The target is a GAF domain-containing protein from Aneurinibacillus, possibly just one domain of it. Its binding site combines a strand, nearby loops and part of a helix.

Target sequence: MATSTAIASLETLVAIHRSNNPDEIYAQLISNFKRVPHFDWIGVYIKHGENMVRKAASSETPSVSPARLSIIQIPIREKKEVLGKITVMMKPSQLIDESDYLALMKTGEELGKKLALLDNSA

Starting binder, a nanobody (VHH): EVQLLESGGGEVQPGGSLRLSCAASGFTFSSYSMHWYRQAPGKQREWVSTIWSSGFTLYAESVKGRFTISRDNAKNTLYLQMSSLRAEDTAVYYCARGDKFSKGVSVWGQGTLVTVKP

Folding the sequences together gives this model.
């Protein structure tokens, strides 16, 4: 049976493939991954100069203090170039398993490739 | 039967380094994800780092770049190399074995105290 994280990843990969509007892709990523029950908060940040700018999030703030959550950063990258990050916050009692981690890593890689492609076409 | 025994804790100055070890017994160590947690005085236990049976690793943002988790499957031992230590790293550090079927911890160690003196 496919996990909720695997389903969210697949839906997001379809969105990455279908759209050439980065803001639409970010919104779909958030919409898909917010359905994962053990992800308390998810956000997408894109690098602008030396700063990371939040482009989308599941909510303005997590439902509990971030000090009480495990914070995981997944790179949005093309090859070795980091273009941004996906931030996932989870309760400490919840462990991310390897399949969830790899699904998030794949999402970050495919989004990074897409963003690099769109930027180069400008 | 299943046991996790941490060692290597102690007092250290800010900016210093420590290496924690966790000796595992009573199970097939190489088959399980292994984790470090910590609990500072008056705070909830927090996740620090994970290493899966594949050898892939993951870190809490607060320790990324300063801590390195590793495992030696031949010695049934989990490690945490800590560097650039800060006062906020003061805590009891716990070795933990992940459950194979749930997303929780199945076995906890007894902990080892790390104190970073101001």
């Amino acid at each position: 049976m496919a996990t909720s994280t695997a389903i969210a990843s697949l839906e997001t990969l379809v969105a990455i493939h279908r759209s050439n509007n980065p803001d639409e892709i970010y919104a779909q990523l958030i919409s898909n991954f917010k359905r994962v029950p053990h992800f308390d908060w998810i956000g997408v940040y894109i690098k602008h100069g030396e700063n990371m700018v939040r482009k989308a999030a599941s909510s303005e703030t997590p439902s509990v203090s971030p000090a009480r959550l495990s914070i995981i950063q997944i790179p949005i990258r093309e090859k070795k170039e980091v273009l941004g990050k996906i931030t996932v916050m989870m309760k400490p009692s919840q462990l991310i398993d390897e399949s969830d981690y790899l699904a998030l890593m794949k999402t970050g890689e495919e989004l990074g490739k897409k963003l690099a492609l769109l930027d180069n076409s400008a | 039967e299943v046991q996790l025994l941490e060692s290597g804790g102690g007092e250290v100055q800010p900016g210093g380094s420590l290496r924690l070890s966790c000796a595992a017994s009573g199970f097939t160590f190489s088959s399980y994800s292994m984790h470090w947690y910590r609990q500072a005085p008056g705070k909830q236990r927090e996740w620090v780092s994970t290493i899966w049976s594949s050898g892939f690793t993951l870190y809490a943002e607060s320790v990324k770049g300063r801590f390195t988790i590793s495992r030696d499957n031949a010695k049934n031992t989990l490690y945490l190399q800590m560097s650039s230590l800060r006062a906020e790293d003061t805590a009891v550090y716990y070795c933990a074995r992940g459950d194979k079927f749930s997303k929780g911890v199945s076995v906890w160690g007894q902990g080892t105290l790390v104190t970073v003196k101001p």

Numbering is sequential along each chain and follows no antibody scheme. Initially, the binder's framework lies against target strand residues S70, I72 and Q73, CDR1 meets target loop residue L95, CDR2 reaches the helix at E98, Y101 and L102, and CDR3 sits beside target H38 and L95. All structures and outcomes here are computed, not measured: each mutant is judged by the interface in its predicted complex. Each is made from, and compared with, the best design so far, called the baseline.

## Mutant 1: K103->N

What happens when asparagine replaces this CDR3 lysine?

Prediction: K103->N ranks better and becomes the baseline. Lysine forms salt bridges with target D97 and D100. Asparagine gives these up, keeps the packing against target H38 and the backbone-to-backbone hydrogen bond with L95, and adds a side-chain hydrogen bond to the L95 backbone. That short polar link may suit the loop better than charge pairing.

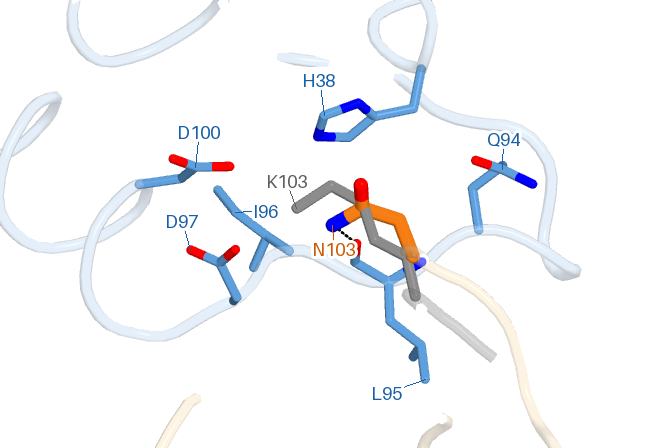
Binder K103->N is shown with the old side chain gray, the new one orange, and target residues, including H38, L95, D97 and D100, blue. These views use one predicted model apiece and draw its polar contacts as dashes; the discussion ignores those that don't recur across predictions.

## Mutant 2: T50->S

How does serine compare with threonine in CDR2?

Prediction: T50->S scores far below the baseline. Threonine only grazes target L95, yet with serine the binder cannot be placed reliably. So faint a contact does not explain the loss.

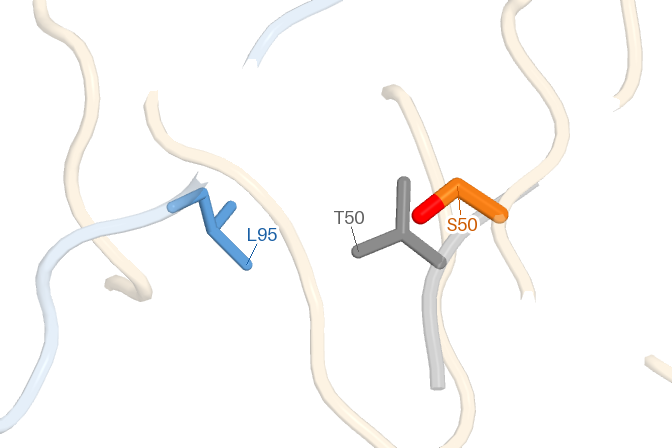
Binder T50->S is shown beside target L95.

## Mutant 3: W52->Y

What follows from exchanging one aromatic residue for another in CDR2?

Prediction: W52->Y ranks far worse. Tryptophan hydrogen-bonds to the target's I96 backbone and lies across I96, D97, E98 and Y101. The mutant's binding arrangement is uncertain. Tyrosine probably cannot reproduce both the broad ring surface and the placement of the indole NH.

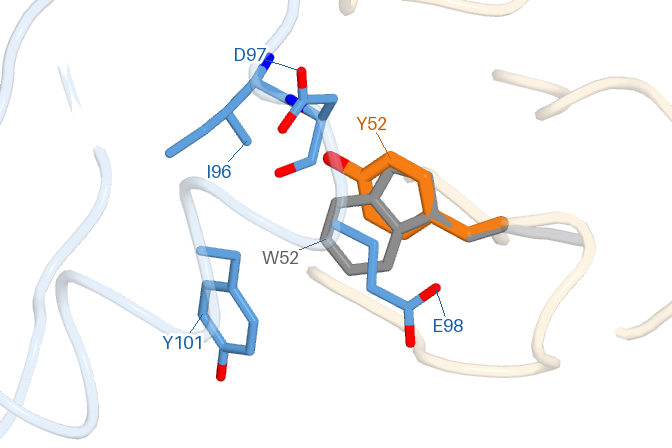
Binder W52->Y is overlaid on the baseline pose, with target I96, D97, E98 and Y101.

## Mutant 4: S54->H

How does histidine fare in place of this CDR2 serine?

Prediction: With S54->H, predicted binding is much weaker. Serine hydrogen-bonds to target E98, whereas histidine yields no dependable model of the complex. Its rigid ring may not fit where a small hydroxyl does.

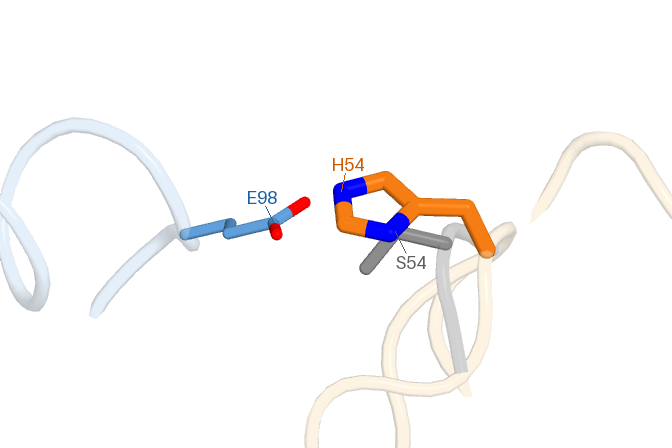
Binder S54->H is overlaid on the baseline pose near target E98.

## Mutant 5: H35->M

What does methionine do at this CDR1 position?

Prediction: H35->M ranks far below the baseline. Histidine rests against target L95, and the mutant has no clear docking position. Methionine is a chemically reasonable partner for leucine, so its length or flexibility may be the difficulty.

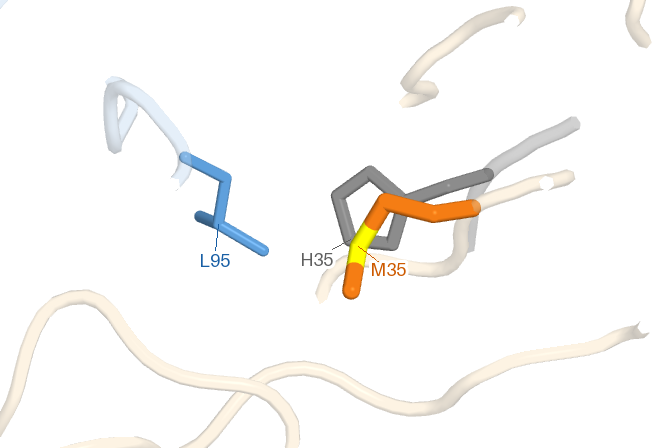
Binder H35->M is shown next to target L95.

## Mutant 6: W52->L

What if the CDR2 tryptophan becomes leucine?

Prediction: W52->L scores far below the baseline, and its placement is unresolved. Leucine is hydrophobic, but its side chain cannot hydrogen-bond to the target's I96 backbone and offers less surface to D97, E98 and Y101. Together with tyrosine, this suggests a specific need for the indole ring.

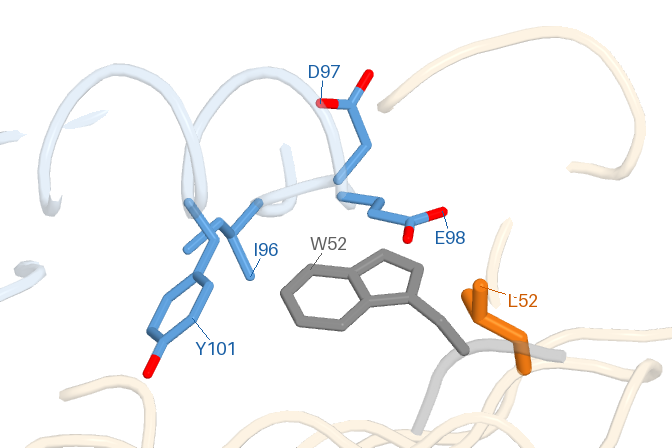
Binder W52->L appears with target I96, D97, E98 and Y101.

## Mutant 7: N103->L

How does a nonpolar residue of similar size compare with the CDR3 asparagine?

Prediction: N103->L ranks far worse, with no trustworthy complex to inspect. Leucine lacks the amide that bonds to the target's L95 backbone, and it would probably put hydrocarbon close to acidic D97 and D100.

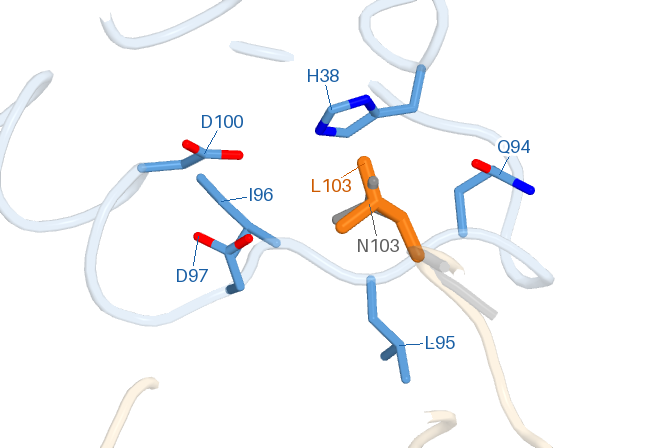
Binder N103->L is overlaid on the baseline pose among target H38, L95, D97 and D100.

## Mutant 8: V105->E

What is the effect of glutamate further along CDR3?

Prediction: V105->E makes predicted binding much weaker. Valine makes a nonpolar contact with target L95, while the mutant cannot be positioned with confidence. A likely cause is the cost of stripping water from a charged group beside leucine.

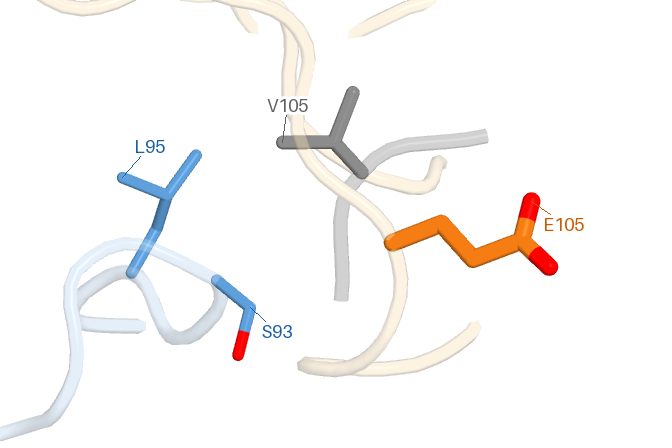
Binder V105->E is shown with target S93 and L95.

## Mutant 9: F56->E

How does the design respond to glutamate in place of this CDR2 ring?

Prediction: F56->E scores far below the baseline. Phenylalanine lies against target E98 and L102, and the mutant's contacts are uncertain. Glutamate plausibly sacrifices that packing while repelling E98.

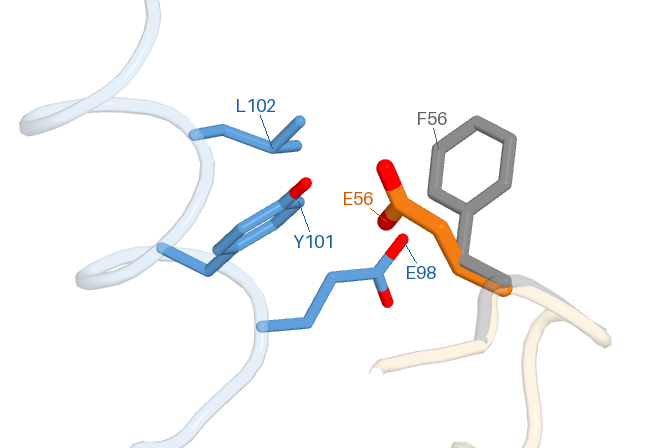
Binder F56->E is overlaid on the baseline pose beside target E98, Y101 and L102.

## Mutant 10: H35->V

What happens with valine in place of the CDR1 histidine?

Prediction: H35->V ranks better and joins N103 in the new baseline. Valine, like histidine, touches target L95. Elsewhere, binder N103 gains a hydrogen bond to target D100, and binder F56 loses its packing against target E98. Given the methionine result, the benefit probably reflects valine's compact, branched shape more than hydrophobicity alone.

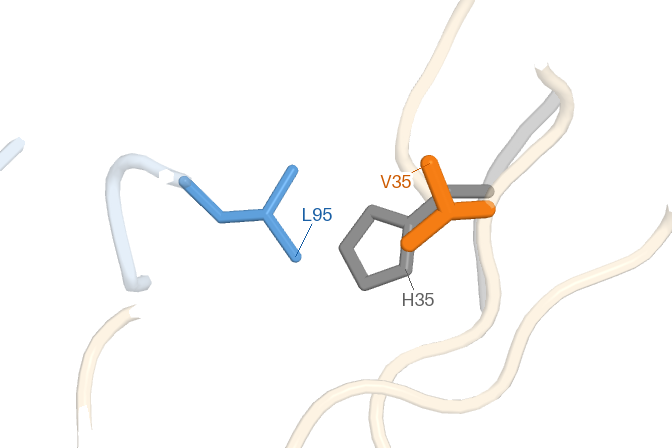
Binder H35->V is shown beside target L95.

## Mutant 11: S54->R

What comes of putting arginine opposite target E98?

Prediction: S54->R ranks worse. Serine's hydrogen bond gives way to a salt bridge and packing with target E98, so the contacts alone do not account for the drop. Since histidine also loses here, the position may favor a small side chain.

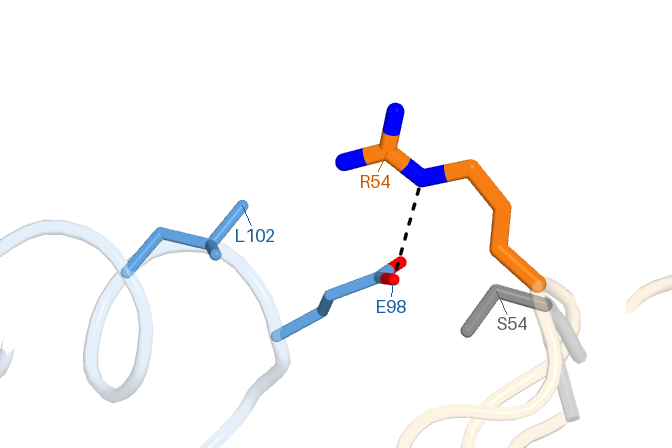
Binder S54->R appears with target E98 and L102.

## Mutant 12: L58->F

How does phenylalanine compare with this framework leucine?

Prediction: For L58->F, predicted binding is far weaker. Leucine touches both I72 on the target's strand and Y101 on its helix. No convincing complex emerges with phenylalanine, whose larger, flat ring may crowd that junction.

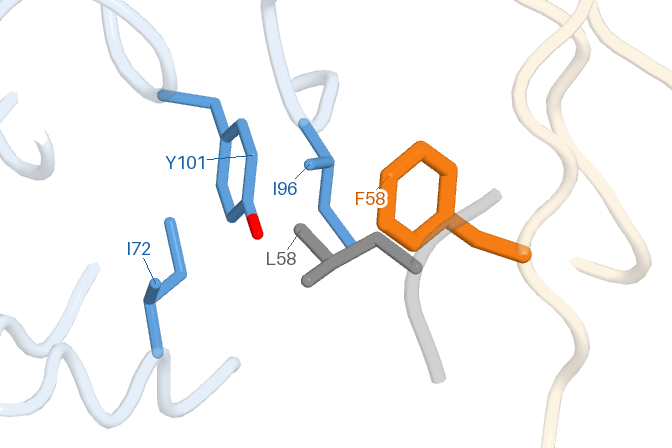
Binder L58->F is shown with target I72, I96 and Y101.

## Mutant 13: N103->W

What does tryptophan do in place of the CDR3 asparagine?

Prediction: N103->W ranks far worse. Tryptophan keeps the packing against target H38 and the backbone pairing with L95, and hydrogen-bonds to H38, D97 and D100. However, asparagine's side-chain bond to the L95 backbone is gone. That loss, or the added bulk, may outweigh contacts that look favorable.

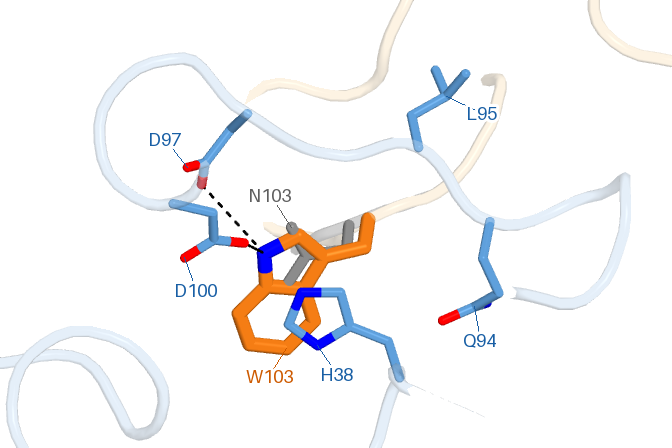
Binder N103->W appears among target H38, L95, D97 and D100.

## Mutant 14: N103->F

How does phenylalanine fare at the same position?

Prediction: N103->F scores far below the baseline, leaving the binder's orientation in doubt. The ring cannot replace asparagine's side-chain hydrogen bonds to target D100 and the L95 backbone. As with leucine, a nonpolar group seems poorly matched to this polar patch.

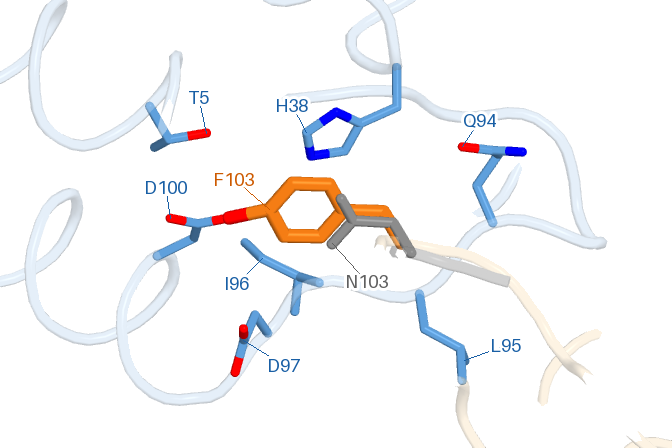
Binder N103->F is shown with target residues including T5, H38, L95 and D100.

## Mutant 15: L58->D

What if the framework leucine becomes aspartate?

Prediction: L58->D ranks far worse and gives no reliable binding geometry. A short, charged side chain presumably cannot cover target I72 and Y101 as leucine does. Alongside phenylalanine, this suggests that both shape and nonpolar character matter.

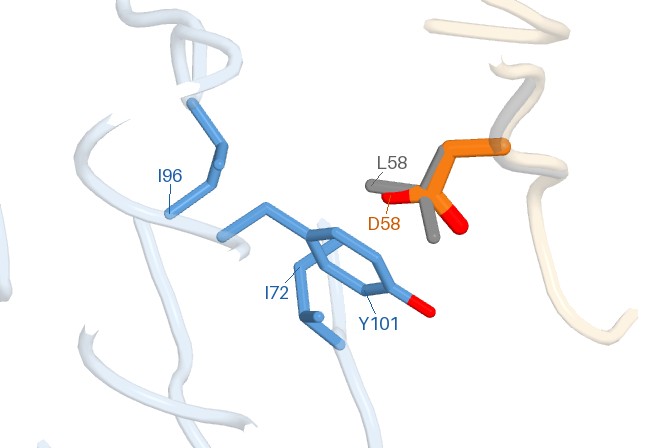
Binder L58->D is overlaid on the baseline pose with target I72, I96 and Y101.

## Mutant 16: N103->D

What follows when the CDR3 amide becomes a carboxylate?

Prediction: N103->D greatly weakens predicted binding, and the complex is poorly defined. Aspartate has nearly asparagine's shape, but its side chain cannot donate hydrogen bonds to the target's L95 backbone or D100. Repulsion from target D97 and D100 may add to the penalty.

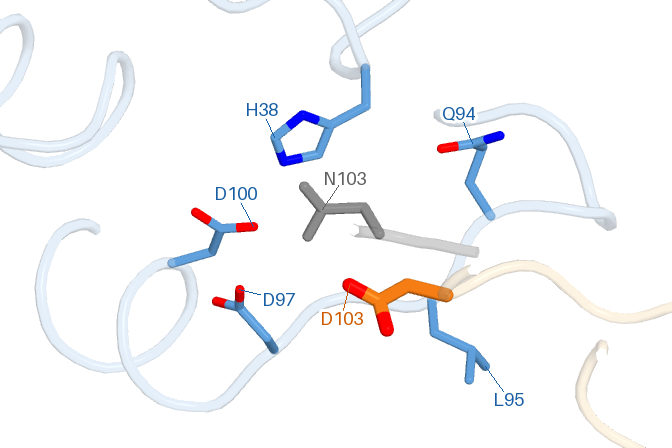
Binder N103->D appears beside target H38, L95, D97 and D100.

## Mutant 17: T50->N

How does asparagine compare with the CDR2 threonine?

Prediction: T50->N scores far below the baseline. Threonine brushes target L95, while asparagine makes no consistent contact with the target, and binder Y37 loses its packing against L95. Since serine also fares badly, threonine's branched side chain may help position neighboring binder residues.

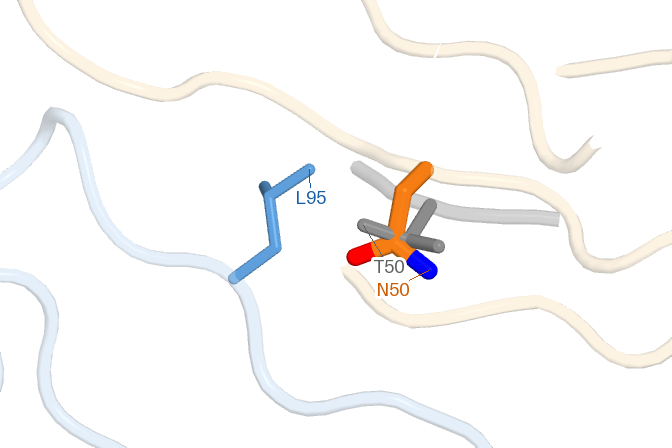
Binder T50->N is shown near target L95.

## Mutant 18: F56->R

What happens when arginine replaces the CDR2 phenylalanine?

Prediction: F56->R ranks better and becomes the baseline. Phenylalanine by now only skims target E98, whereas arginine forms a salt bridge with it and lies along Y101 and L102. Elsewhere, binder V105 regains packing against target L95, and binder N103 loses its hydrogen bond to target D100. The contrast with glutamate suggests that a long, positive side chain suits this part of the helix.

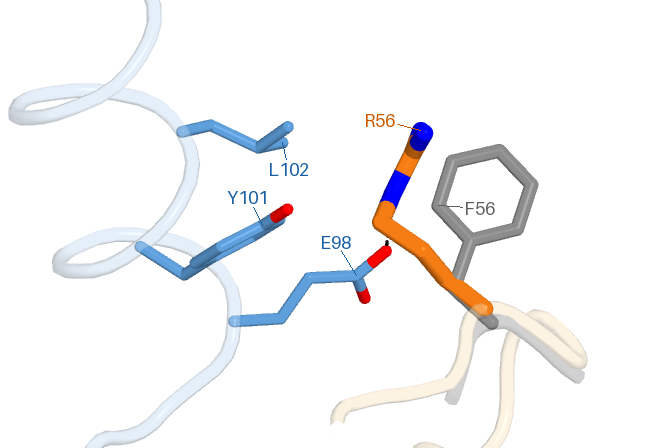
Binder F56->R appears with target E98, Y101 and L102.

## The resulting design

The best design overall carries H35->V, F56->R and K103->N. It ranks far better than the start, and its interface is predicted with confidence.

Final sequence: EVQLLESGGGEVQPGGSLRLSCAASGFTFSSYSMVWYRQAPGKQREWVSTIWSSGRTLYAESVKGRFTISRDNAKNTLYLQMSSLRAEDTAVYYCARGDKFSNGVSVWGQGTLVTVKP

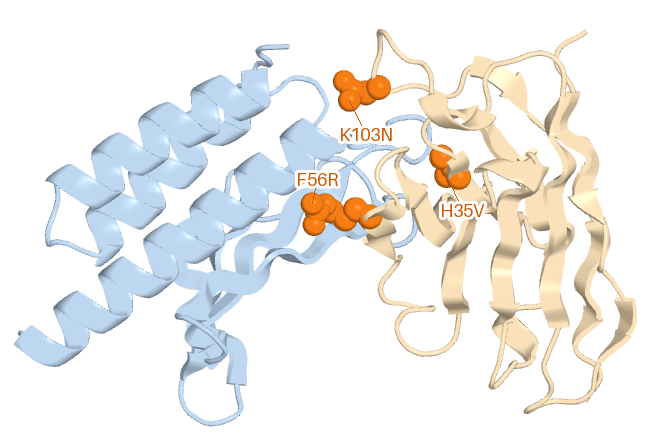
The whole final complex shows the target in pale blue and the binder in pale orange, with side chains that differ from the start as orange spheres.

## What this target wants from a binder

Around target L95, the predictions favor compact nonpolar side chains at binder positions 35 and 105, with valine at both, and threonine at 50 despite its slight contact. At binder 103 they favor asparagine, which reaches the L95 backbone and outranks even a salt-bridging lysine.

Along the target helix, they favor binder W52 for broad packing and its bond to the I96 backbone, a small hydroxyl at 54 and arginine at 56 for target E98, and leucine at 58 to span target I72 and Y101. Binder Y37, Q44, W47 and E61 complete the modelled interface, though no mutant tests them.

The predictions argue against acidic residues at binder positions 56, 58, 103 and 105, added bulk at 54 and 58, methionine at 35, nonpolar or aromatic residues at 103, and smaller substitutes for W52.